# Fitting a nanobody to a grass Smr domain

How can a binder grip a surface where acidic side chains, histidines and nonpolar groups lie side by side? Burying the nonpolar groups is favorable, but polar neighbors that lose water need new partners. This is the problem posed by a site on an Smr domain-containing protein from Poaceae.

Target: SQFQMPELQGLIQEQNPAIDLCGLHASEAMHVLNNELNNRRKIARSTGRRLQAIIISNPRTPARLTAAIEQYLLEHGLQYTQAQPGLFRVLLQ

Starting nanobody: DVQLVESGGGVVQPGGSLRLSCVASGYTGSILVMGWYRQAPGKEREKVAHIFDSGSISYADSAKGRFTISRDESKNTVYLQMNSLRPEDTAAYYCRAIISGSGRPYWGQGTLVTVSS

This is the structural model for those sequences.
């Protein structure tokens, strides 16, 4: 419910929608993630703003996808938290 | 509103050909992945073919060698050329698109393909 994620409600808006990876094959998911984060990172850099991105994957998603997402974030030097299984908050600057 | 409109389905004899089309409209941003799924009666929906914005293409094993996915220069329309059709290709064929900035994939309403003698 919204009650379990109050800090995230203000970040998920029409202008900053969540990156929803649910129902995607692994190669699709990583392609989408790369594209969305790169675009939002460009915006953060060009505006000088600190932005946050919300990544949603199905909590029943195989651990391999969750690990791939974390590896991607670490390799790109992105700060993140995992508020619950299948949900990442990423800081972009 | 984002819309995906399929066309080109119909009834053909085994060995025949059909060309499916799907036009995406009403979106903002770019299409990252576009492609085709199908669902036969009593079966789960399955991938047929994908094309990524990079131009990379992926086919299901059942489609390799017989089906070809392509797209137009504007990248808002994809085609599925289906050759050497078999009765087991009978299904509803659905277009699916994943669009940048969106939180979910979008689906068309489907177009029916029937392969029978």
């Amino acid at each position: 419910s919204q009650f379990q994620m109050p800090e995230l409600q203000g970040l998920i808006q029409e202008q900053n929608p969540a990156i929803d990876l649910c129902g995607l094959h692994a190669s699709e998911a990583m392609h989408v993630l790369n594209n969305e984060l790169n675009n939002r990172r460009k915006i953060a850099r060009s505006t000088g703003r600190r932005l946050q991105a919300i990544i949603i994957s199905n909590p029943r998603t195989p651990a391999r996808l969750t690990a791939a997402i974390e590896q991607y974030l670490l390799e790109h030097g992105l700060q993140y938290t995992q508020a619950q299984p299948g949900l990442f908050r990423v800081l972009l600057q | 509103d984002v819309q995906l409109v399929e066309s080109g389905g119909g009834v053909v004899q085994p060995g025949g050909s059909l060309r499916l089309s799907c036009v995406a409209s009403g979106y903002t941003g770019s299409i990252l992945v576009m492609g085709w799924y199908r669902q036969a009666p009593g079966k789960e929906r399955e991938k047929v073919a994908h094309i990524f914005d990079s131009g990379s293409i992926s086919y299901a094993d059942s489609a390799k060698g017989r089906f070809t996915i392509s797209r137009d220069e504007s990248k808002n329309t994809v085609y599925l050329q289906m050759n050497s059709l078999r009765p087991e290709d009978t299904a509803a064929y659905y277009c699916r698109a994943i669009i940048s900035g969106s939180g979910r994939p979008y689906w068309g309403q489907g177009t029916l393909v029937t392969v029978s003698s």

All structures and binding outcomes here come from computer prediction, not from experiment. Numbering runs sequentially along each chain, without an antibody scheme, and residues are the binder's unless marked as the target's. Each variant is compared with the reference, the best design so far.

## V to I at position 33, F to L at 52, D to S at 53

Problem: V33 grazes target E28 and H31, F52 rests against both, and D53 hydrogen-bonds to that histidine. What does changing all three do?

Solution: The variant scores far below the reference, with no reliable binding geometry. No single substitution can be blamed.

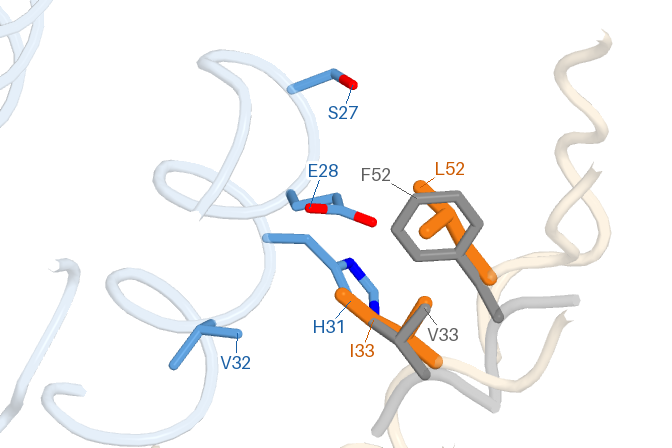
V to I at 33 and F to L at 52 near target E28 and H31, with old side chains gray, new ones orange and target residues blue. In every panel, a dashed line is a polar contact in that particular model; the text counts only contacts that most of the models share.

## G to K at position 103

Problem: G103, in CDR3, brushes target A18 and D20. Does lysine suit that acidic neighbor?

Solution: Predicted affinity is far lower, and no dependable pose emerges. A long side chain may not fit here.

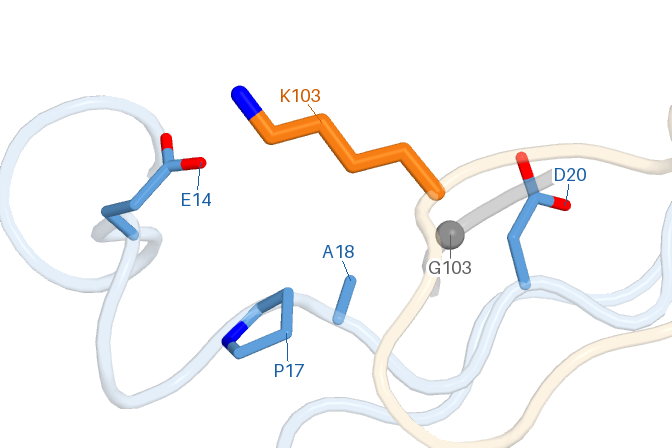
G to K at 103 near target A18 and D20.

## D to Y at position 53

Problem: D53, in CDR2, hydrogen-bonds to target H31. How does an aromatic ring compare?

Solution: The modelled interaction gets much weaker, leaving the placement uncertain. Tyrosine may be too bulky.

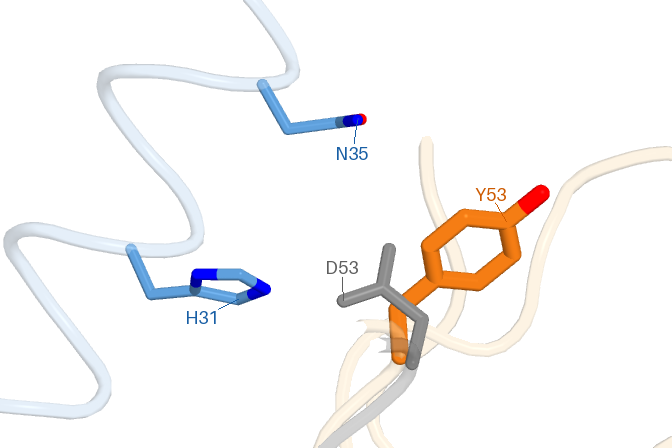
D to Y at 53, overlaid on the earlier pose near target H31 and N35.

## F to L at position 52, S to G at 102, P to Q at 105

Problem: F52 lies against target E28 and H31, S102 skims target A18, and P105 has no lasting partner. How does this trio fare?

Solution: It ranks higher and becomes the reference. G102 hydrogen-bonds to target E36 and the backbone of target D20. Q105 bonds to the backbone of target C22 and meets target L24. L52 keeps target H31, while Y37 gains target H25. Glycine's flexibility may help CDR3 settle, though no substitution is isolated.

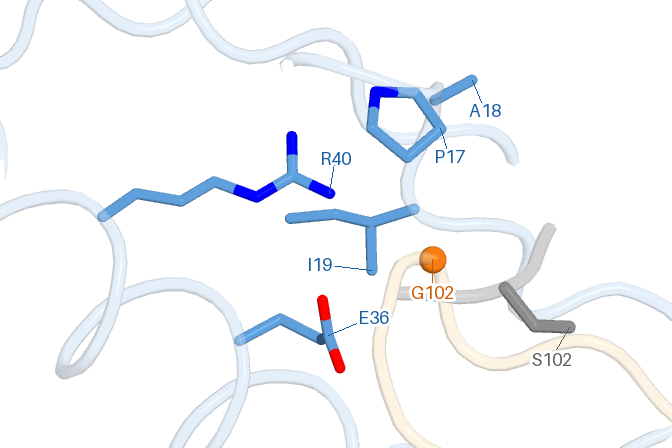
S to G at 102 near target A18 and E36.

## L to N at position 52, R to S at 96, S to N at 100

Problem: L52 contacts target H31, R96 forms a salt bridge with target E28, and S100 grazes target N35 and E36. Do neutral polar replacements suit them?

Solution: The variant ranks far lower and cannot be placed confidently. Losing the charge pair is one possible cause.

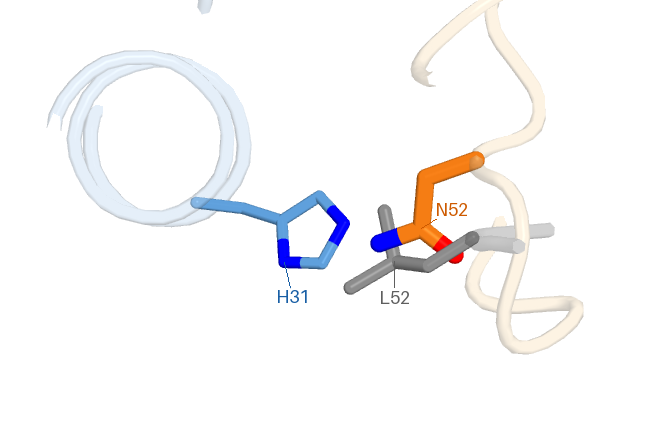
L to N at 52 beside target H31.

## L to F at position 32, R to K at 96, G to Q at 102

Problem: L32 leans on target V32 and N35, R96 pairs with target E28, and G102 bonds to target D20 and E36. What follows from these swaps?

Solution: Predicted affinity is lower. F32 adds target E36 and K96 keeps the salt bridge, but Q102 loses target E36 and Q105 loses target C22. Those missing hydrogen bonds may outweigh gains elsewhere.

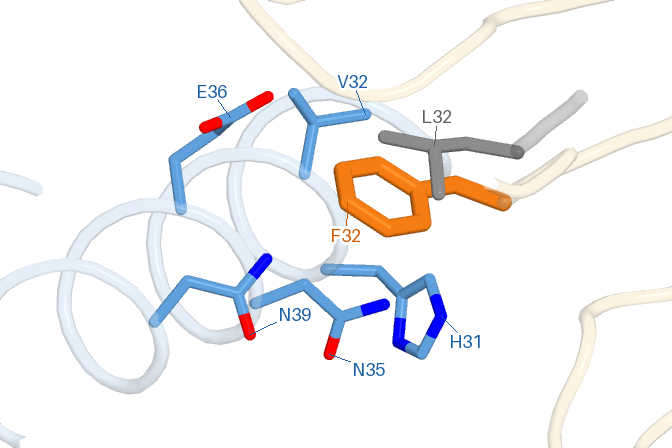
L to F at 32 near target V32, N35 and E36.

## H to D at position 50

Problem: H50, in CDR2, touches and hydrogen-bonds to target E28. Can aspartate take over?

Solution: This substitution is expected to hurt greatly, and no trustworthy pose remains. The two carboxylates probably repel.

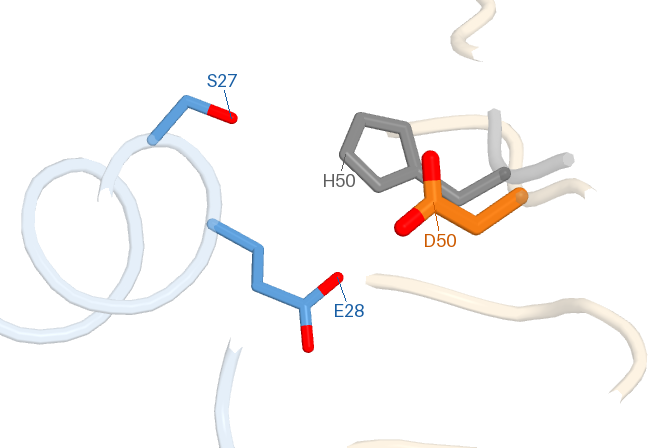
H to D at 50 near target S27 and E28.

## L to V at position 32, G to T at 101 and 103

Problem: L32 contacts target V32 and N35, G101's backbone bonds to target E36, and G103 skims target D20, V32 and E36. What do beta-branched residues do here?

Solution: The modelled interaction gets weaker. T103 engages target D20 and V32, but binder V32 and T101 make only glancing contacts, and G102 loses its bond to target D20. Branching may restrict the loop's shape.

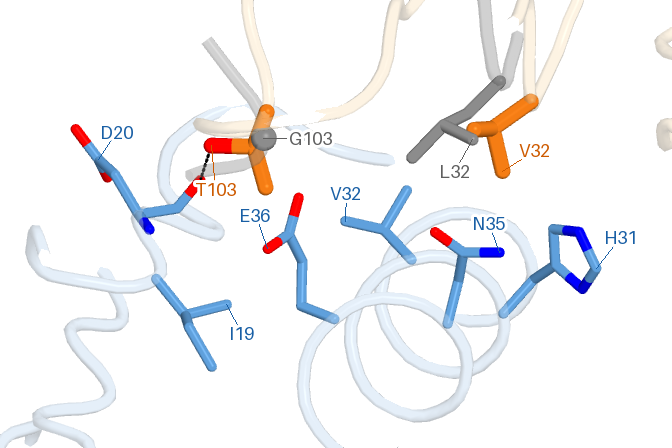
G to T at 103 and L to V at 32 near target D20, V32 and E36.

## V to I at position 33

Problem: V33, in CDR1, now rests against target E28. Does one more carbon matter?

Solution: The variant scores above the reference and replaces it. I33 also reaches target H31, although Y37 leaves target H25. The extra carbon probably improves packing against the helix.

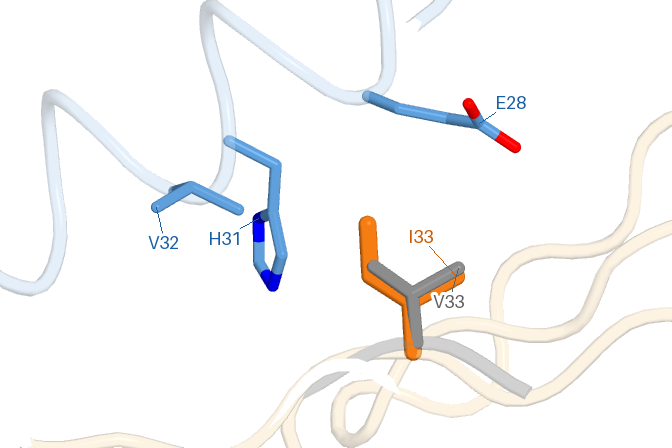
V to I at 33 near target E28, H31 and V32.

## S to D at position 56

Problem: S56, in CDR2, has no persistent target contact. What does a negative charge do?

Solution: Predicted affinity is about unchanged, so the reference stays. D56 also lacks a partner and probably faces solvent.

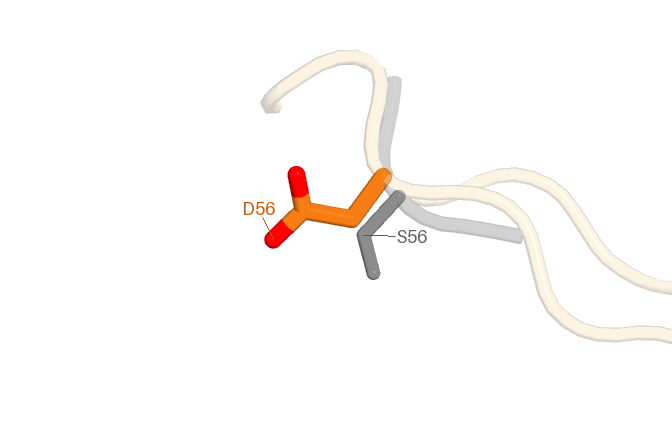
S to D at 56, with no target residue close enough to draw.

## D to A at position 53

Problem: D53 hydrogen-bonds to target H31. Is a methyl group an alternative?

Solution: The variant ranks far lower, without a credible pose. Alanine may remove polarity that this spot needs.

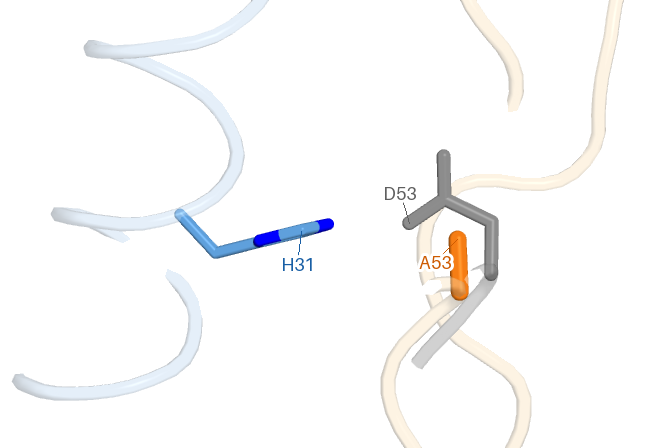
D to A at 53 beside target H31.

## L to R at position 32, I to Y at 33, G to S at 102

Problem: L32 and I33 together cover target E28, H31, V32 and N35, while G102 bonds to target D20 and E36. How do larger side chains fare?

Solution: Predicted affinity is much lower, and the arrangement is uncertain. Crowding in CDR1 is a plausible cause.

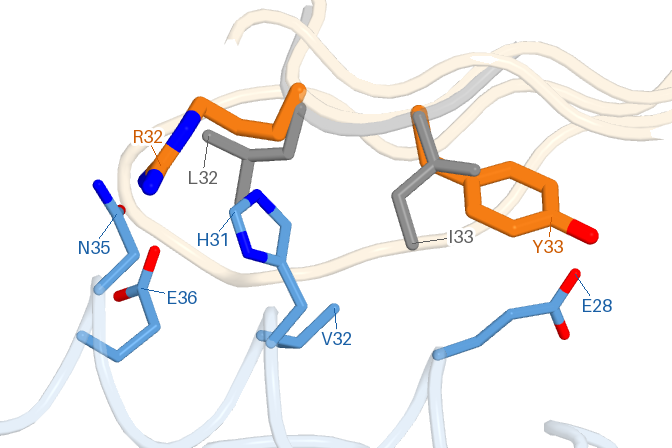
L to R at 32 and I to Y at 33, overlaid on the earlier pose near target H31 and V32.

## L to M at position 32, D to T at 53, G to L at 102

Problem: L32 meets target V32 and N35, D53 bonds to target H31, and G102 bonds to target D20 and E36. Where does this combination rank?

Solution: It scores far below the reference. With no reliable pose, contacts cannot explain why.

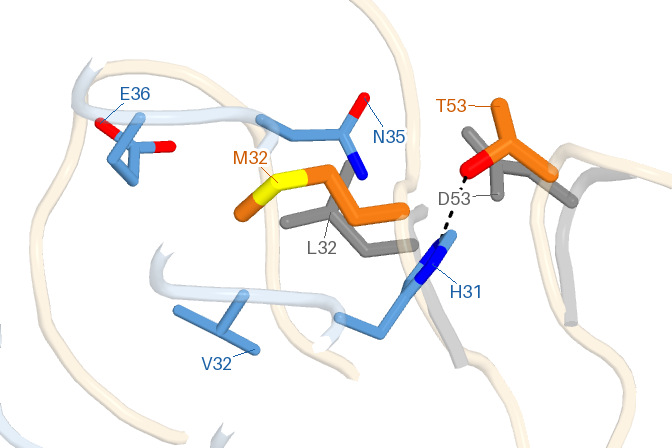
L to M at 32 and D to T at 53 near target H31, V32 and N35.

## I to W at position 98, S to N at 100, Q to M at 105

Problem: I98 and Q105 touch target L24, Q105 also bonds to target C22, and S100 brushes target N35 and E36. What does reshaping CDR3 do?

Solution: The modelled interaction gets stronger, and all three substitutions carry forward. W98 spans target I19, D20, L24, V32 and E36, hydrogen-bonding to the last. N100 meets target N35 and bonds to the backbone of target E36, while M105 only grazes target L24. G103 takes over G102's bond to target D20. The indole's broad face and NH donor plausibly suit this mixed surface, though its share is not isolated.

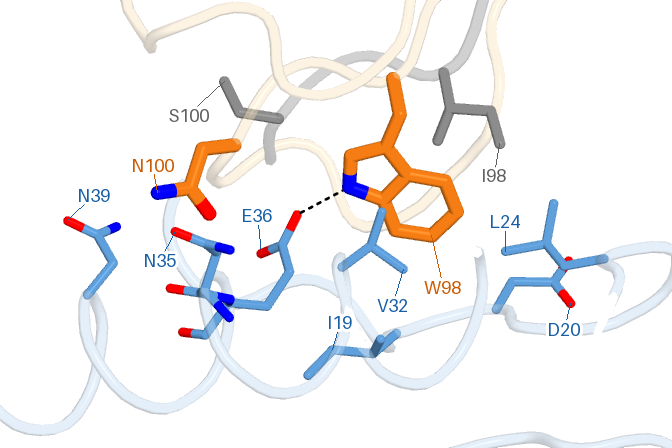
I to W at 98 and S to N at 100 near target L24, V32, N35 and E36.

## L to T at position 32

Problem: L32 sits against target V32 and N35. Can a smaller, polar residue serve?

Solution: Threonine is expected to hurt. It keeps only target N35, and N100 and G102 lose their bonds to target E36. Leucine's nonpolar reach may steady the neighboring CDR3 contacts.

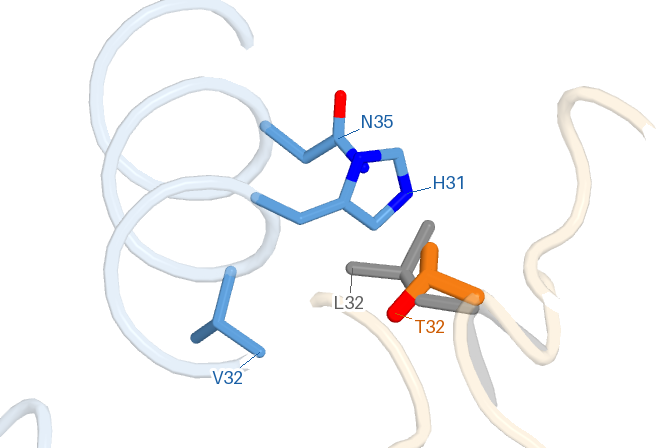
L to T at 32 near target V32 and N35.

## N to H at position 100, G to N at 101, R to E at 104

Problem: N100 and G101 bond to target E36, and R104 skims target D20. How does the loop respond?

Solution: The variant ranks far lower, with no convincing placement. Among other possibilities, E104 may repel target D20.

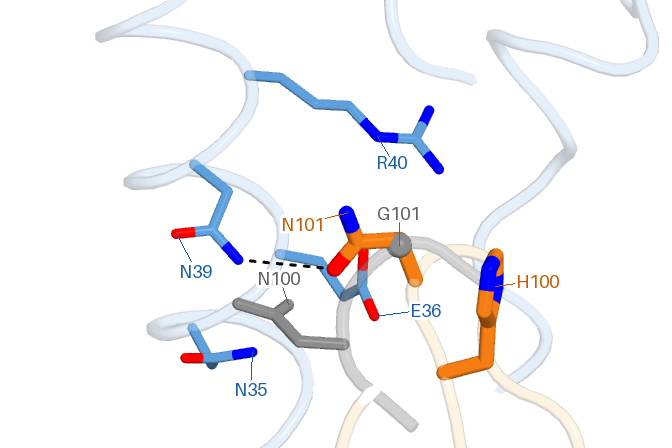
G to N at 101 and N to H at 100 near target N35 and E36.

## L to T at position 32, D to N at 53, R to N at 96

Problem: L32 contacts target V32 and N35, D53 bonds to target H31, and R96 pairs with target E28. What happens when threonine accompanies two amides?

Solution: Predicted affinity is lower. N53 and the T32 backbone bond to target H31, but the salt bridge disappears, and N100 and G102 again release target E36. These losses probably contribute.

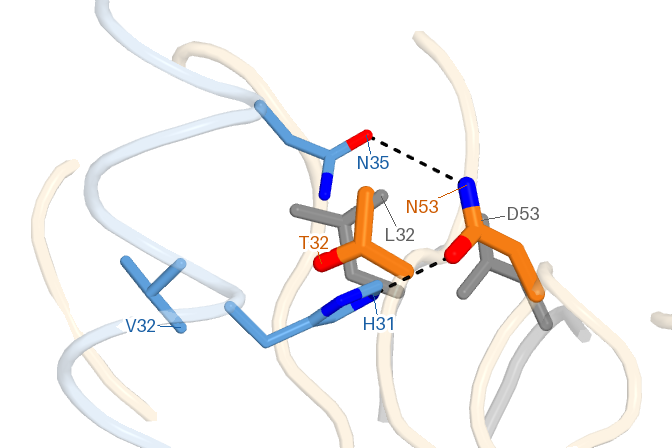
L to T at 32 and D to N at 53 near target H31 and V32.

## D to E at position 53, G to S at 102, G to A at 103

Problem: D53 bonds to target H31, both glycines to target E36, and G103 also to target D20. What do modest enlargements do?

Solution: The variant scores about level with the reference, which stays. E53 and S102 lose those bonds, while A103 keeps target D20 and adds target P17. New bonds from Y37 to target H25 and E28 may compensate.

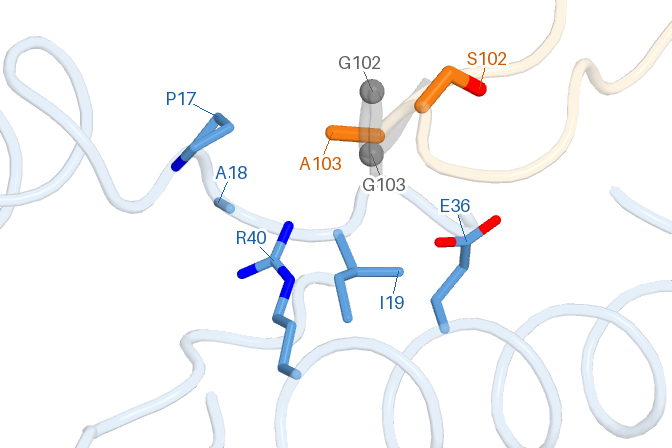
G to A at 103 and G to S at 102 near target P17 and E36.

## What this target wants

Best design: DVQLVESGGGVVQPGGSLRLSCVASGYTGSILIMGWYRQAPGKEREKVAHILDSGSISYADSAKGRFTISRDESKNTVYLQMNSLRPEDTAAYYCRAWINGGGRMYWGQGTLVTVSS

It ranks far above the start, with a confidently modelled interface, and its new residues are I33, L52, W98, N100, G102 and M105.

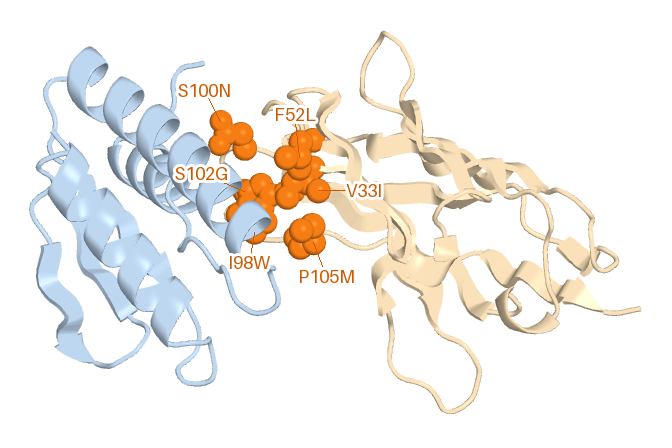
The final complex, with the target pale blue, the binder pale orange and changed side chains as orange spheres.

The predictions favor medium-sized nonpolar side chains at 32, 33 and 52 against the target helix, with H50 as a hydrogen-bond partner and R96 as a countercharge for target E28. Position 53 favors aspartate beside target H31, although glutamate is tolerated in one combination. In CDR3, they favor a broad aromatic at 98 together with an amide at 100, and very small residues at 101 to 103, whose backbone reaches target D20 and E36.

They argue against an acid at 50, threonine at 32, alanine or tyrosine at 53, lysine at 103, and combinations that remove the positive charge at 96.